# Nanobody substitutions at a glycoside hydrolase interface

The target is a glycoside hydrolase from a Lentisphaerota bacterium.

Target sequence: MNKKEKSTKVVKSTRSSTKEGAAVKKKRHVFFIQAETGSTVSVAGSFNDWKPNDKIMKDKNGEGTFQCTVLLAPGSYQYKFCINETWCIDPNNPKFTPNDMGTLNSVLDIE

Starting nanobody, numbered sequentially along the chain: QVQLVESGGGSVQAGGSLRLSCAASGVTGRLEEIGWFRQAPGKQREFVAAIIVFTRTTYYADSVKGRFTITRDNAKNTMYLQMDSLKPEDTAVYYCNAVEYLSPGDYVAYWGQGTQVTVSS

Predicted starting complex, target first:
């Protein structure tokens, strides 16, 4: 029998420890992916609460190379691209992680 | 409503080969992340291999790289796992998995019931 599995959002504890006053240097990172010209492309991940259509990627040269730049503090991030409503991991990044739902996310480490 | 049915499991001596099949039915949307997980008794389910249909890329767990090959037959809506150079450590129940994408940020995972693979030394 096939099992249907659904992600459940757990209310996150707000007691995370915050070290106020510490300067966090952000690094510029460029996401890119090849897609058909005219596509709607965005990147979502742990850095933007997985919001689709928030970090919109642009095809500046009309050649299907979609890019956007984000500023990220050092850390490990998971992400996916959304291309015309299809989610996919980054084919040019060999780093990935599976989760309990059986999906894969791309992994980005910022030093 | 997607249903996944595994087949091809069985017993084999170490060094042998098996080919698992996973047939999908009831698909109305797009299945995108299609693959295999496995679970040995007393252990957590672990990732084995996946195909990302949109990008036509494959991914493998380090423990199976070079020994296992995942392929897909679109005409039959069937996915395969060719398992070569089997080791006793590959003994587990193997589950077919597929993810159907419904809308941005919204997806459903489907699992088969599993097929037993036993590798004896």
């Amino acid at each position: 029998m096939n099992k249907k599995e659904k992600s459940t959002k757990v209310v996150k504890s707000t007691r995370s420890s915050t070290k106020e006053g510490a300067a966090v240097k952000k690094k510029r990172h460029v996401f890119f992916i090849q897609a058909e010209t005219g596509s709607t492309v965005s990147v979502a991940g742990s850095f933007n609460d997985w919001k689709p259509n928030d970090k919109i990627m642009k095809d500046k040269n009309g050649e299907g190379t979609f890019q956007c730049t984000v500023l990220l503090a050092p850390g490990s991030y998971q992400y996916k691209f959304c291309i015309n409503e299809t989610w996919c991991i980054d084919p040019n990044n060999p780093k990935f992680t599976p989760n309990d739902m059986g999906t894969l996310n791309s992994v980005l480490d910022i030093e | 409503q997607v249903q996944l049915v595994e087949s091809g499991g069985g017993s084999v001596q170490a060094g042998g080969s098996l080919r698992l099949s996973c047939a999908a039915s009831g698909v109305t949307g797009r299945l995108e992340e299609i693959g295999w997980f496995r679970q040995a008794p007393g252990k957590q389910r672990e990732f084995v291999a996946a195909i990302i249909v949109f990008t036509r890329t494959t991914y493998y767990a380090d423990s199976v790289k070079g020994r296992f090959t995942i392929t897909r037959d679109n005409a039959k809506n069937t996915m395969y796992l060719q398992m070569d150079s089997l080791k006793p450590e590959d003994t587990a129940v193997y589950y077919c998995n597929a993810v159907e994408y419904l809308s941005p940020g919204d997806y459903v995972a489907y699992w088969g019931q599993g097929t037993q693979v036993t590798v004896s030394s």

All structures and changes in binding are computed predictions, and none has been confirmed by measurement.

## Framework boundary, CDR3 and CDR2

The first mutant is N97->T + Y101->L, both in CDR3. Binder N97 rests on target G102, and binder Y101 lies against target W87. In silico, the pair should lower affinity relative to the starting design. T97 only grazes target G102, and L101 brushes target E85 and T86, leaving W87 to binder Y107. Either substitution could be responsible.

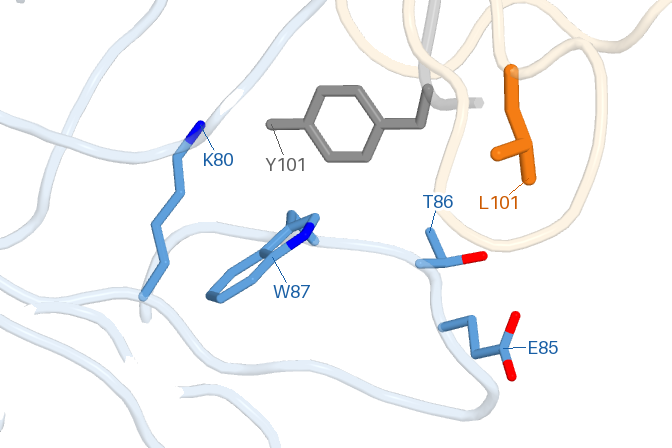
Y101->L near target K80, E85, T86 and W87, with the old side chain gray, the new one orange and target residues blue. These views use one predicted model apiece and draw its polar contacts as dashes; the text follows the consensus of the predictions, so the two can differ.

Y101->M replaces the same W87-facing ring on its own. The model counts it as a loss for binding. M101 hardly reaches target E85, and binder Y107 again moves onto target W87. A flexible aliphatic chain is probably a poor substitute for a flat ring beside tryptophan.

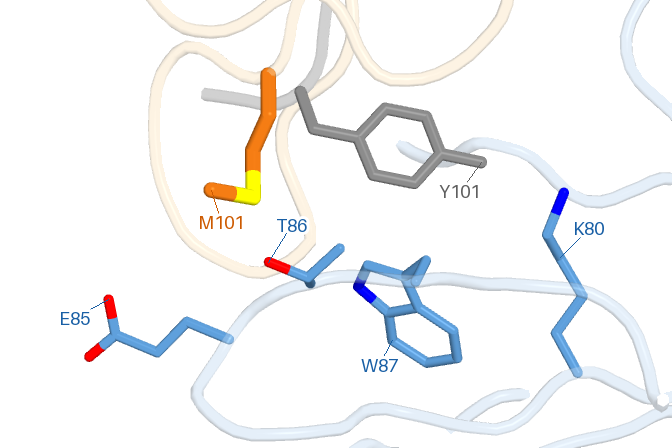
Y101->M with target K80, E85, T86 and W87.

Y59->A shortens a CDR2 residue that covers target I89, F96 and L104. This substitution is expected to weaken the complex greatly, and the starting design remains the current lead. No reliable binding pose emerges, so new contacts cannot be assigned. A methyl group is presumably too small to cover this hydrophobic patch.

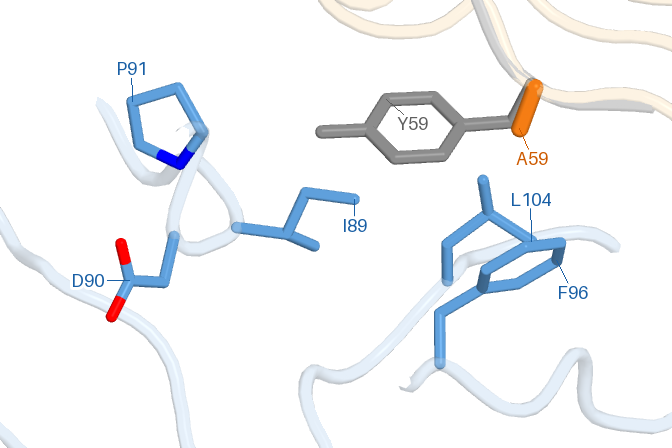
Y59->A, overlaid on the earlier design's pose, with target I89, D90, P91, F96 and L104.

## The CDR3 tip and return strand

G105->L adds a side chain where the binder only skims target W87. In silico, it should raise affinity, and this mutant becomes the current lead. L105 settles against target P52, while binder P104 gains contact with target C82 and a backbone hydrogen bond to W87. Binder N97 also bonds to the target G102 backbone. The added nonpolar surface and better-seated loop appear to outweigh a lost hydrogen bond between binder R30 and target T86.

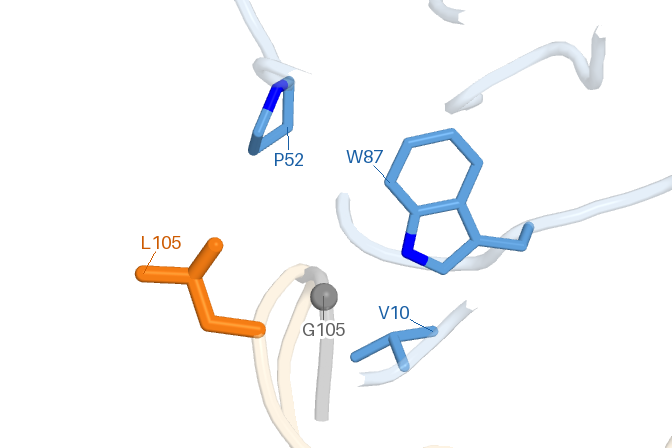
G105->L with target V10, P52 and W87.

A109->H enlarges a CDR3 residue that makes only glancing contact with target M101. The prediction is a loss for binding. H109 touches target M101 and G102 and hydrogen-bonds to the M101 backbone, but the pose shifts and binder P104 leaves target C82. Accommodating the imidazole may cost more than its contacts return.

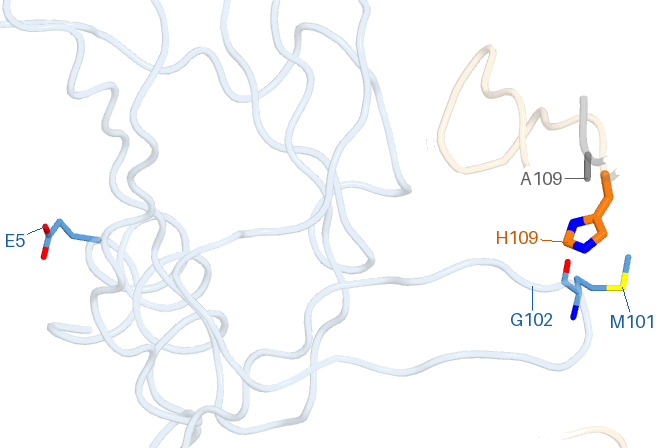
A109->H with target E5, M101 and G102.

P104->Y replaces a binder proline that nestles among target P52, C82, E85 and W87, with a backbone hydrogen bond to W87. It is expected to weaken the complex. Y104 retains that bond and the P52 contact but gives up the other packing. The compact proline ring probably fits this recess better and helps shape the loop.

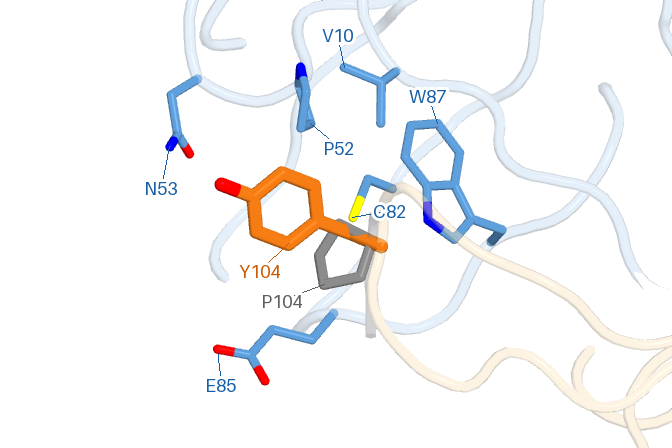
P104->Y with target V10, P52, N53, C82, E85 and W87.

P104->E puts an acid in place of the same enclosed proline. In silico, this should lower affinity. E104 makes only slight contact with target E85, and binder V99, Y101 and Y107 lose their respective contacts with target T103, K80 and M101. Loss of the ring's fit is a likely cause, perhaps compounded by repulsion from target E85.

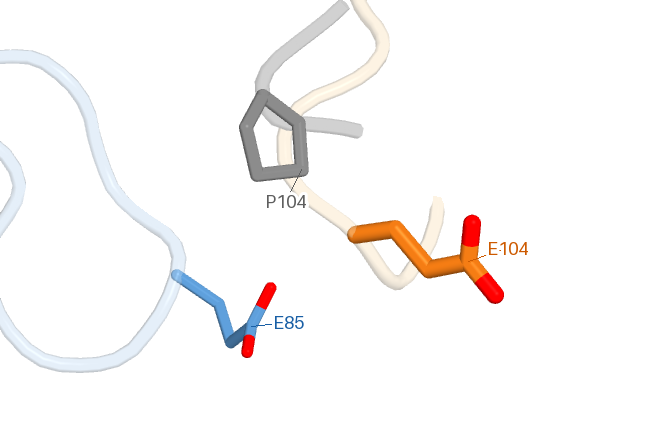
P104->E near target E85, with the old binder overlaid on the new pose.

Y110->F removes the hydroxyl from a CDR3 residue that has no persistent target contact in the current lead. The computed result is a loss for binding, so the lead still carries G105->L alone. F110 also lacks a stable contact, and the interface offers no explanation.

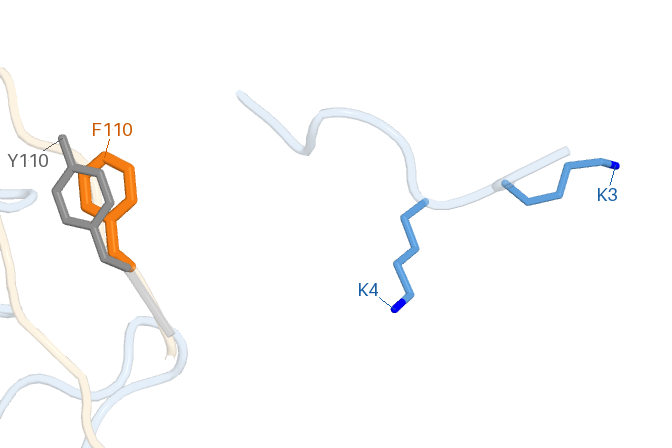
Y110->F with target K3 and K4.

## Tyrosines of CDR2 and CDR3

Y59->I exchanges the ring over target I89, F96 and L104 for a branched aliphatic group. It is expected to leave the complex about as strong as before, and it is not carried forward. I59 reaches all three residues, with some contacts gained and others lost elsewhere. Read alongside the alanine mutant, this suggests that the patch needs hydrophobic bulk but not necessarily an aromatic ring.

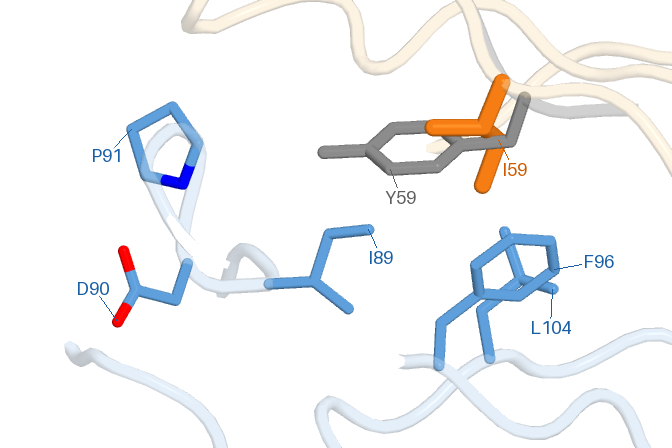
Y59->I with target I89, D90, P91, F96 and L104.

Y107->R introduces a positive charge at a CDR3 position that leans on target M101. In silico, it should lower affinity sharply. R107 still meets M101, but the binder shifts, separating its E32 from target T86 and its T55 from target P91. The bond from binder N97 to target G102 also breaks. The tyrosine ring may hold the loop in a way that a flexible, charged chain cannot.

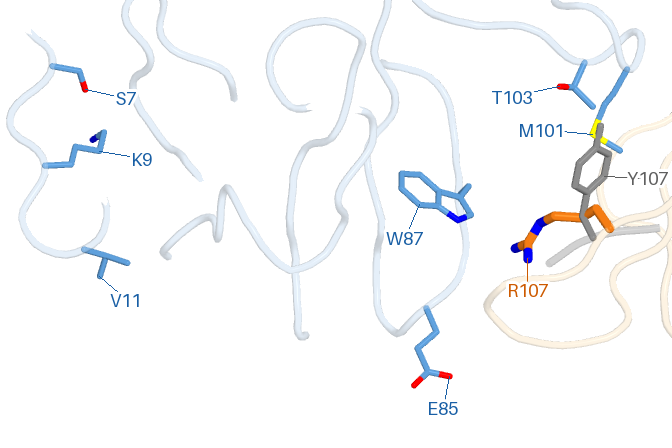
Y107->R with target S7, K9, V11, E85, W87, M101 and T103.

Y101->F removes the hydroxyl from a binder residue that, in the current lead, hydrogen-bonds to target K80 and lies against W87. The model scores this as a gain for binding, and it joins G105->L in the current lead. F101 fits against target K80, W87 and T103. In CDR1, R30 regains its bond to target T86, and E32 bonds to the target W87 backbone. Given the leucine and methionine mutants, the ring seems to be the useful feature, and it may seat better without the hydroxyl.

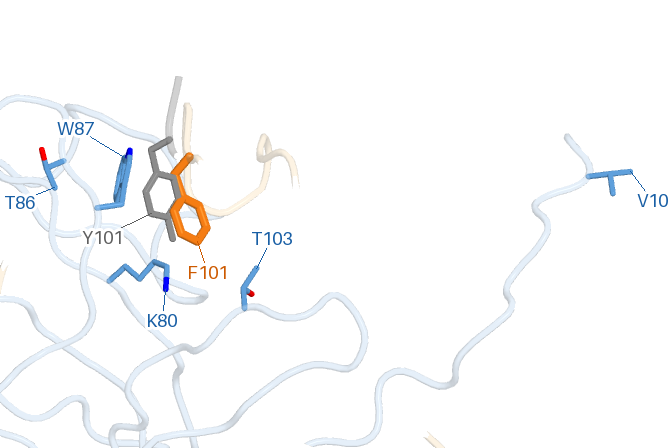
Y101->F with target V10, K80, T86, W87 and T103.

## The CDR1 glutamates

E32->T shortens the binder residue that rests on target T86 and hydrogen-bonds to the W87 backbone. It is expected to weaken the complex substantially. T32 scarcely touches T86, the hydrogen bond disappears, and binder F101 comes away from target K80. Threonine probably lacks the reach to secure this strand.

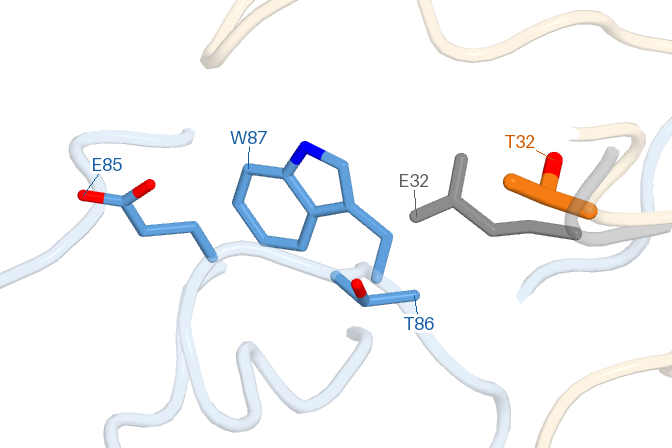
E32->T with target E85, T86 and W87.

E33->K reverses the charge of a binder residue that forms a salt bridge with target K80 and a hydrogen bond to the target L104 backbone. In silico, it should lower affinity severely. K33 bonds to the target G102 backbone and touches G102 and L104, while neighboring binder E32 loses its contacts. Replacing an ion pair with two nearby positive charges is the likely cause.

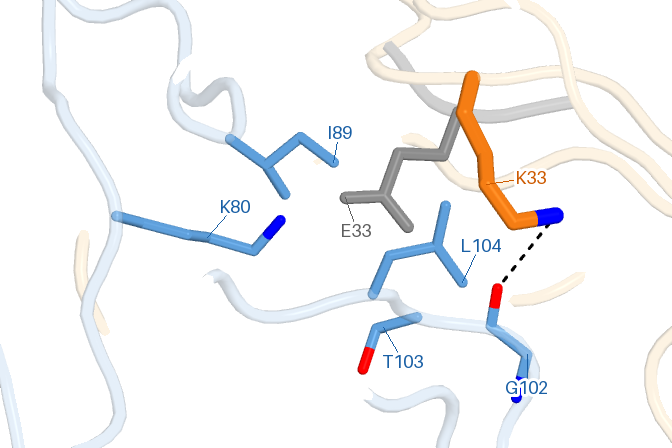
E33->K with target K80, I89, G102, T103 and L104.

## Contacts across the three CDRs

T55->L + P104->N alters CDR2 and CDR3 together. Binder T55 touches target C88 and P91, and binder P104 now sits against target W50, K80 and W87. The prediction is a large loss for binding. L55 keeps its partners and adds target I89, whereas N104 only brushes target E85, and binder E32 disengages. The earlier mutants at position 104 point toward loss of the proline, although the two effects are not separated.

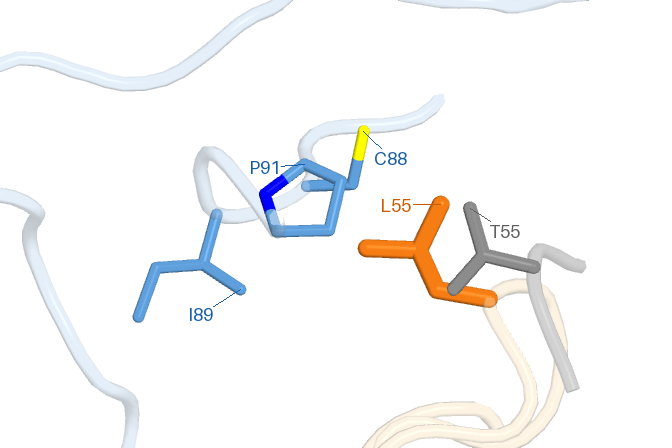
T55->L with target C88, I89 and P91.

Y59->S + L105->M changes the binder residue covering target I89, F96 and L104 and the one now resting on target W50. The pair is expected to weaken the complex greatly. The model finds no dependable pose. A small polar residue at 59 plausibly leaves the patch uncovered, as inferred for alanine, but the contribution of M105 is unknown.

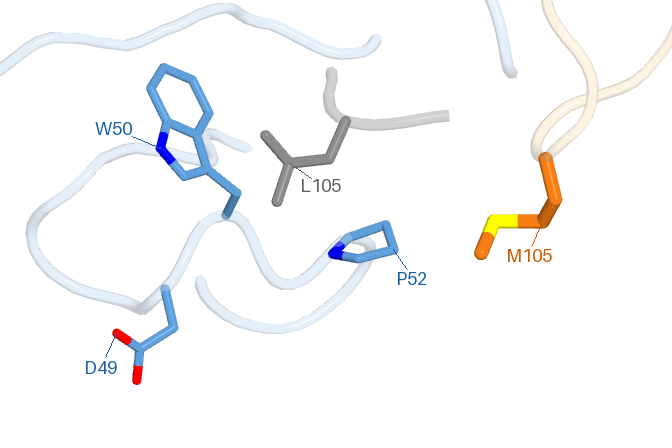
L105->M, overlaid on the earlier design's pose, with target D49, W50 and P52.

L102->Q + S103->T changes adjacent CDR3 residues. Binder L102 hydrogen-bonds through its backbone to target W87, which binder S103 only grazes. In silico, the pair should raise affinity, and both substitutions enter the current lead. Q102 preserves the backbone bond, binder T103 reaches target P52, and binder R30 adds packing against target T86. The extra methyl group of threonine may help, but neither substitution is tested alone.

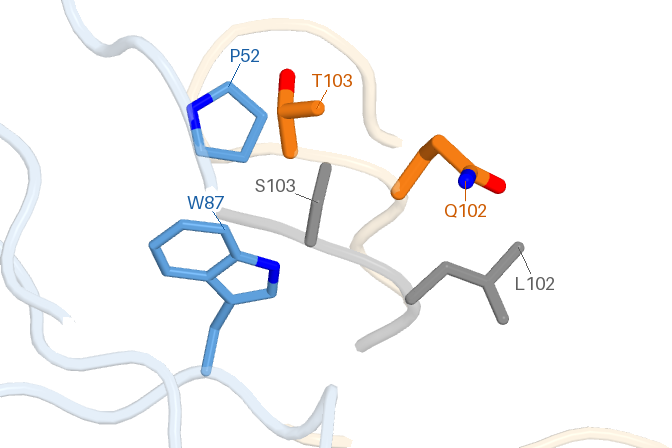
L102->Q + S103->T with target P52 and W87.

E33->N neutralizes the binder residue that pairs with target K80 and bonds to the target L104 backbone. The model counts it as a loss for binding. N33 bonds to the target G102 backbone instead, and binder E32 again loses its hold on target T86 and W87. Both replacements at 33 forfeit the salt bridge, which suggests that the negative charge itself matters.

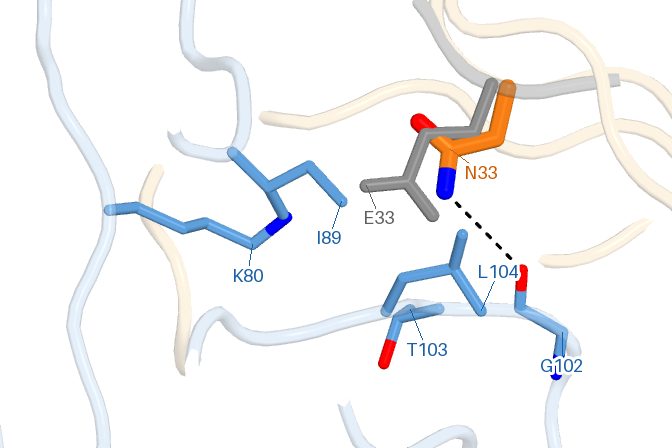
E33->N with target K80, I89, G102, T103 and L104.

Y107->G removes a binder side chain that now touches target S7, M101 and T103, at a position whose backbone also bonds to that of S7. It is expected to weaken the complex markedly. G107 keeps only the backbone bond, and the salt bridge between binder R45 and target E5 is lost, as is the bond from binder E32 to target W87. As with arginine, the distant losses suggest that the ring steadies the wider interface.

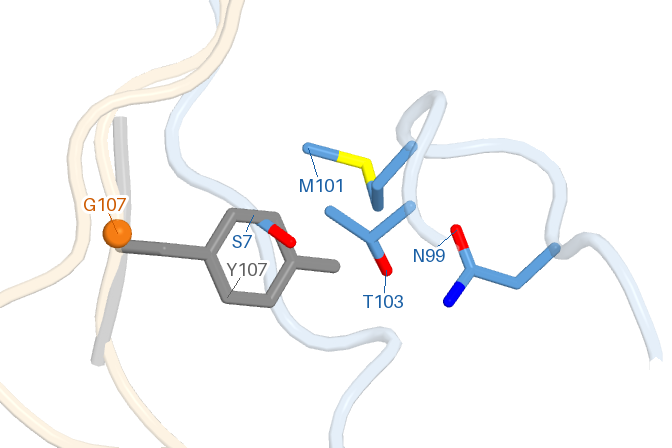
Y107->G with target S7, N99, M101 and T103.

## The complete interface

The best design carries Y101->F + L102->Q + S103->T + G105->L. It has a confidently modelled interface and is predicted to bind far better than the starting nanobody.

Final sequence: QVQLVESGGGSVQAGGSLRLSCAASGVTGRLEEIGWFRQAPGKQREFVAAIIVFTRTTYYADSVKGRFTITRDNAKNTMYLQMDSLKPEDTAVYYCNAVEFQTPLDYVAYWGQGTQVTVSS

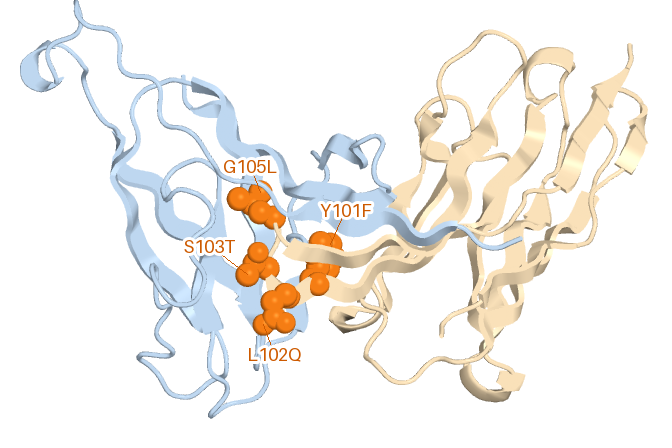
The final complex, with the target pale blue, the binder pale orange and side chains that differ from the start as orange spheres.

The predictions favor a binder that combines nonpolar packing around target W87 with an acidic partner for target K80. In CDR3, this means an aromatic ring at 101, preferably phenylalanine, and proline at 104. Leucine at 105 meets target V11 and W50, and tyrosine at 107 covers target S7, M101 and T103. Glutamine at 102 and threonine at 103 are favored as a pair. In CDR1, glutamate at 33 supplies the salt bridge, and glutamate at 32 reaches the target W87 backbone.

The target patch formed by I89, F96 and L104 calls for a sizable hydrophobic residue at binder position 59, where tyrosine and isoleucine perform similarly. Binder L105, Y107, A109 and W111 also form backbone hydrogen bonds along the target's N-terminal segment, from K3 to K9.

The predictions disfavor small residues at binder position 59, shortening at 32, loss or reversal of the charge at 33, aliphatic chains at 101, and replacement of P104 or Y107. Histidine at 109 and phenylalanine at 110 also fare worse than the original residues. Added local contacts appear to help only when the rest of the interface stays well seated.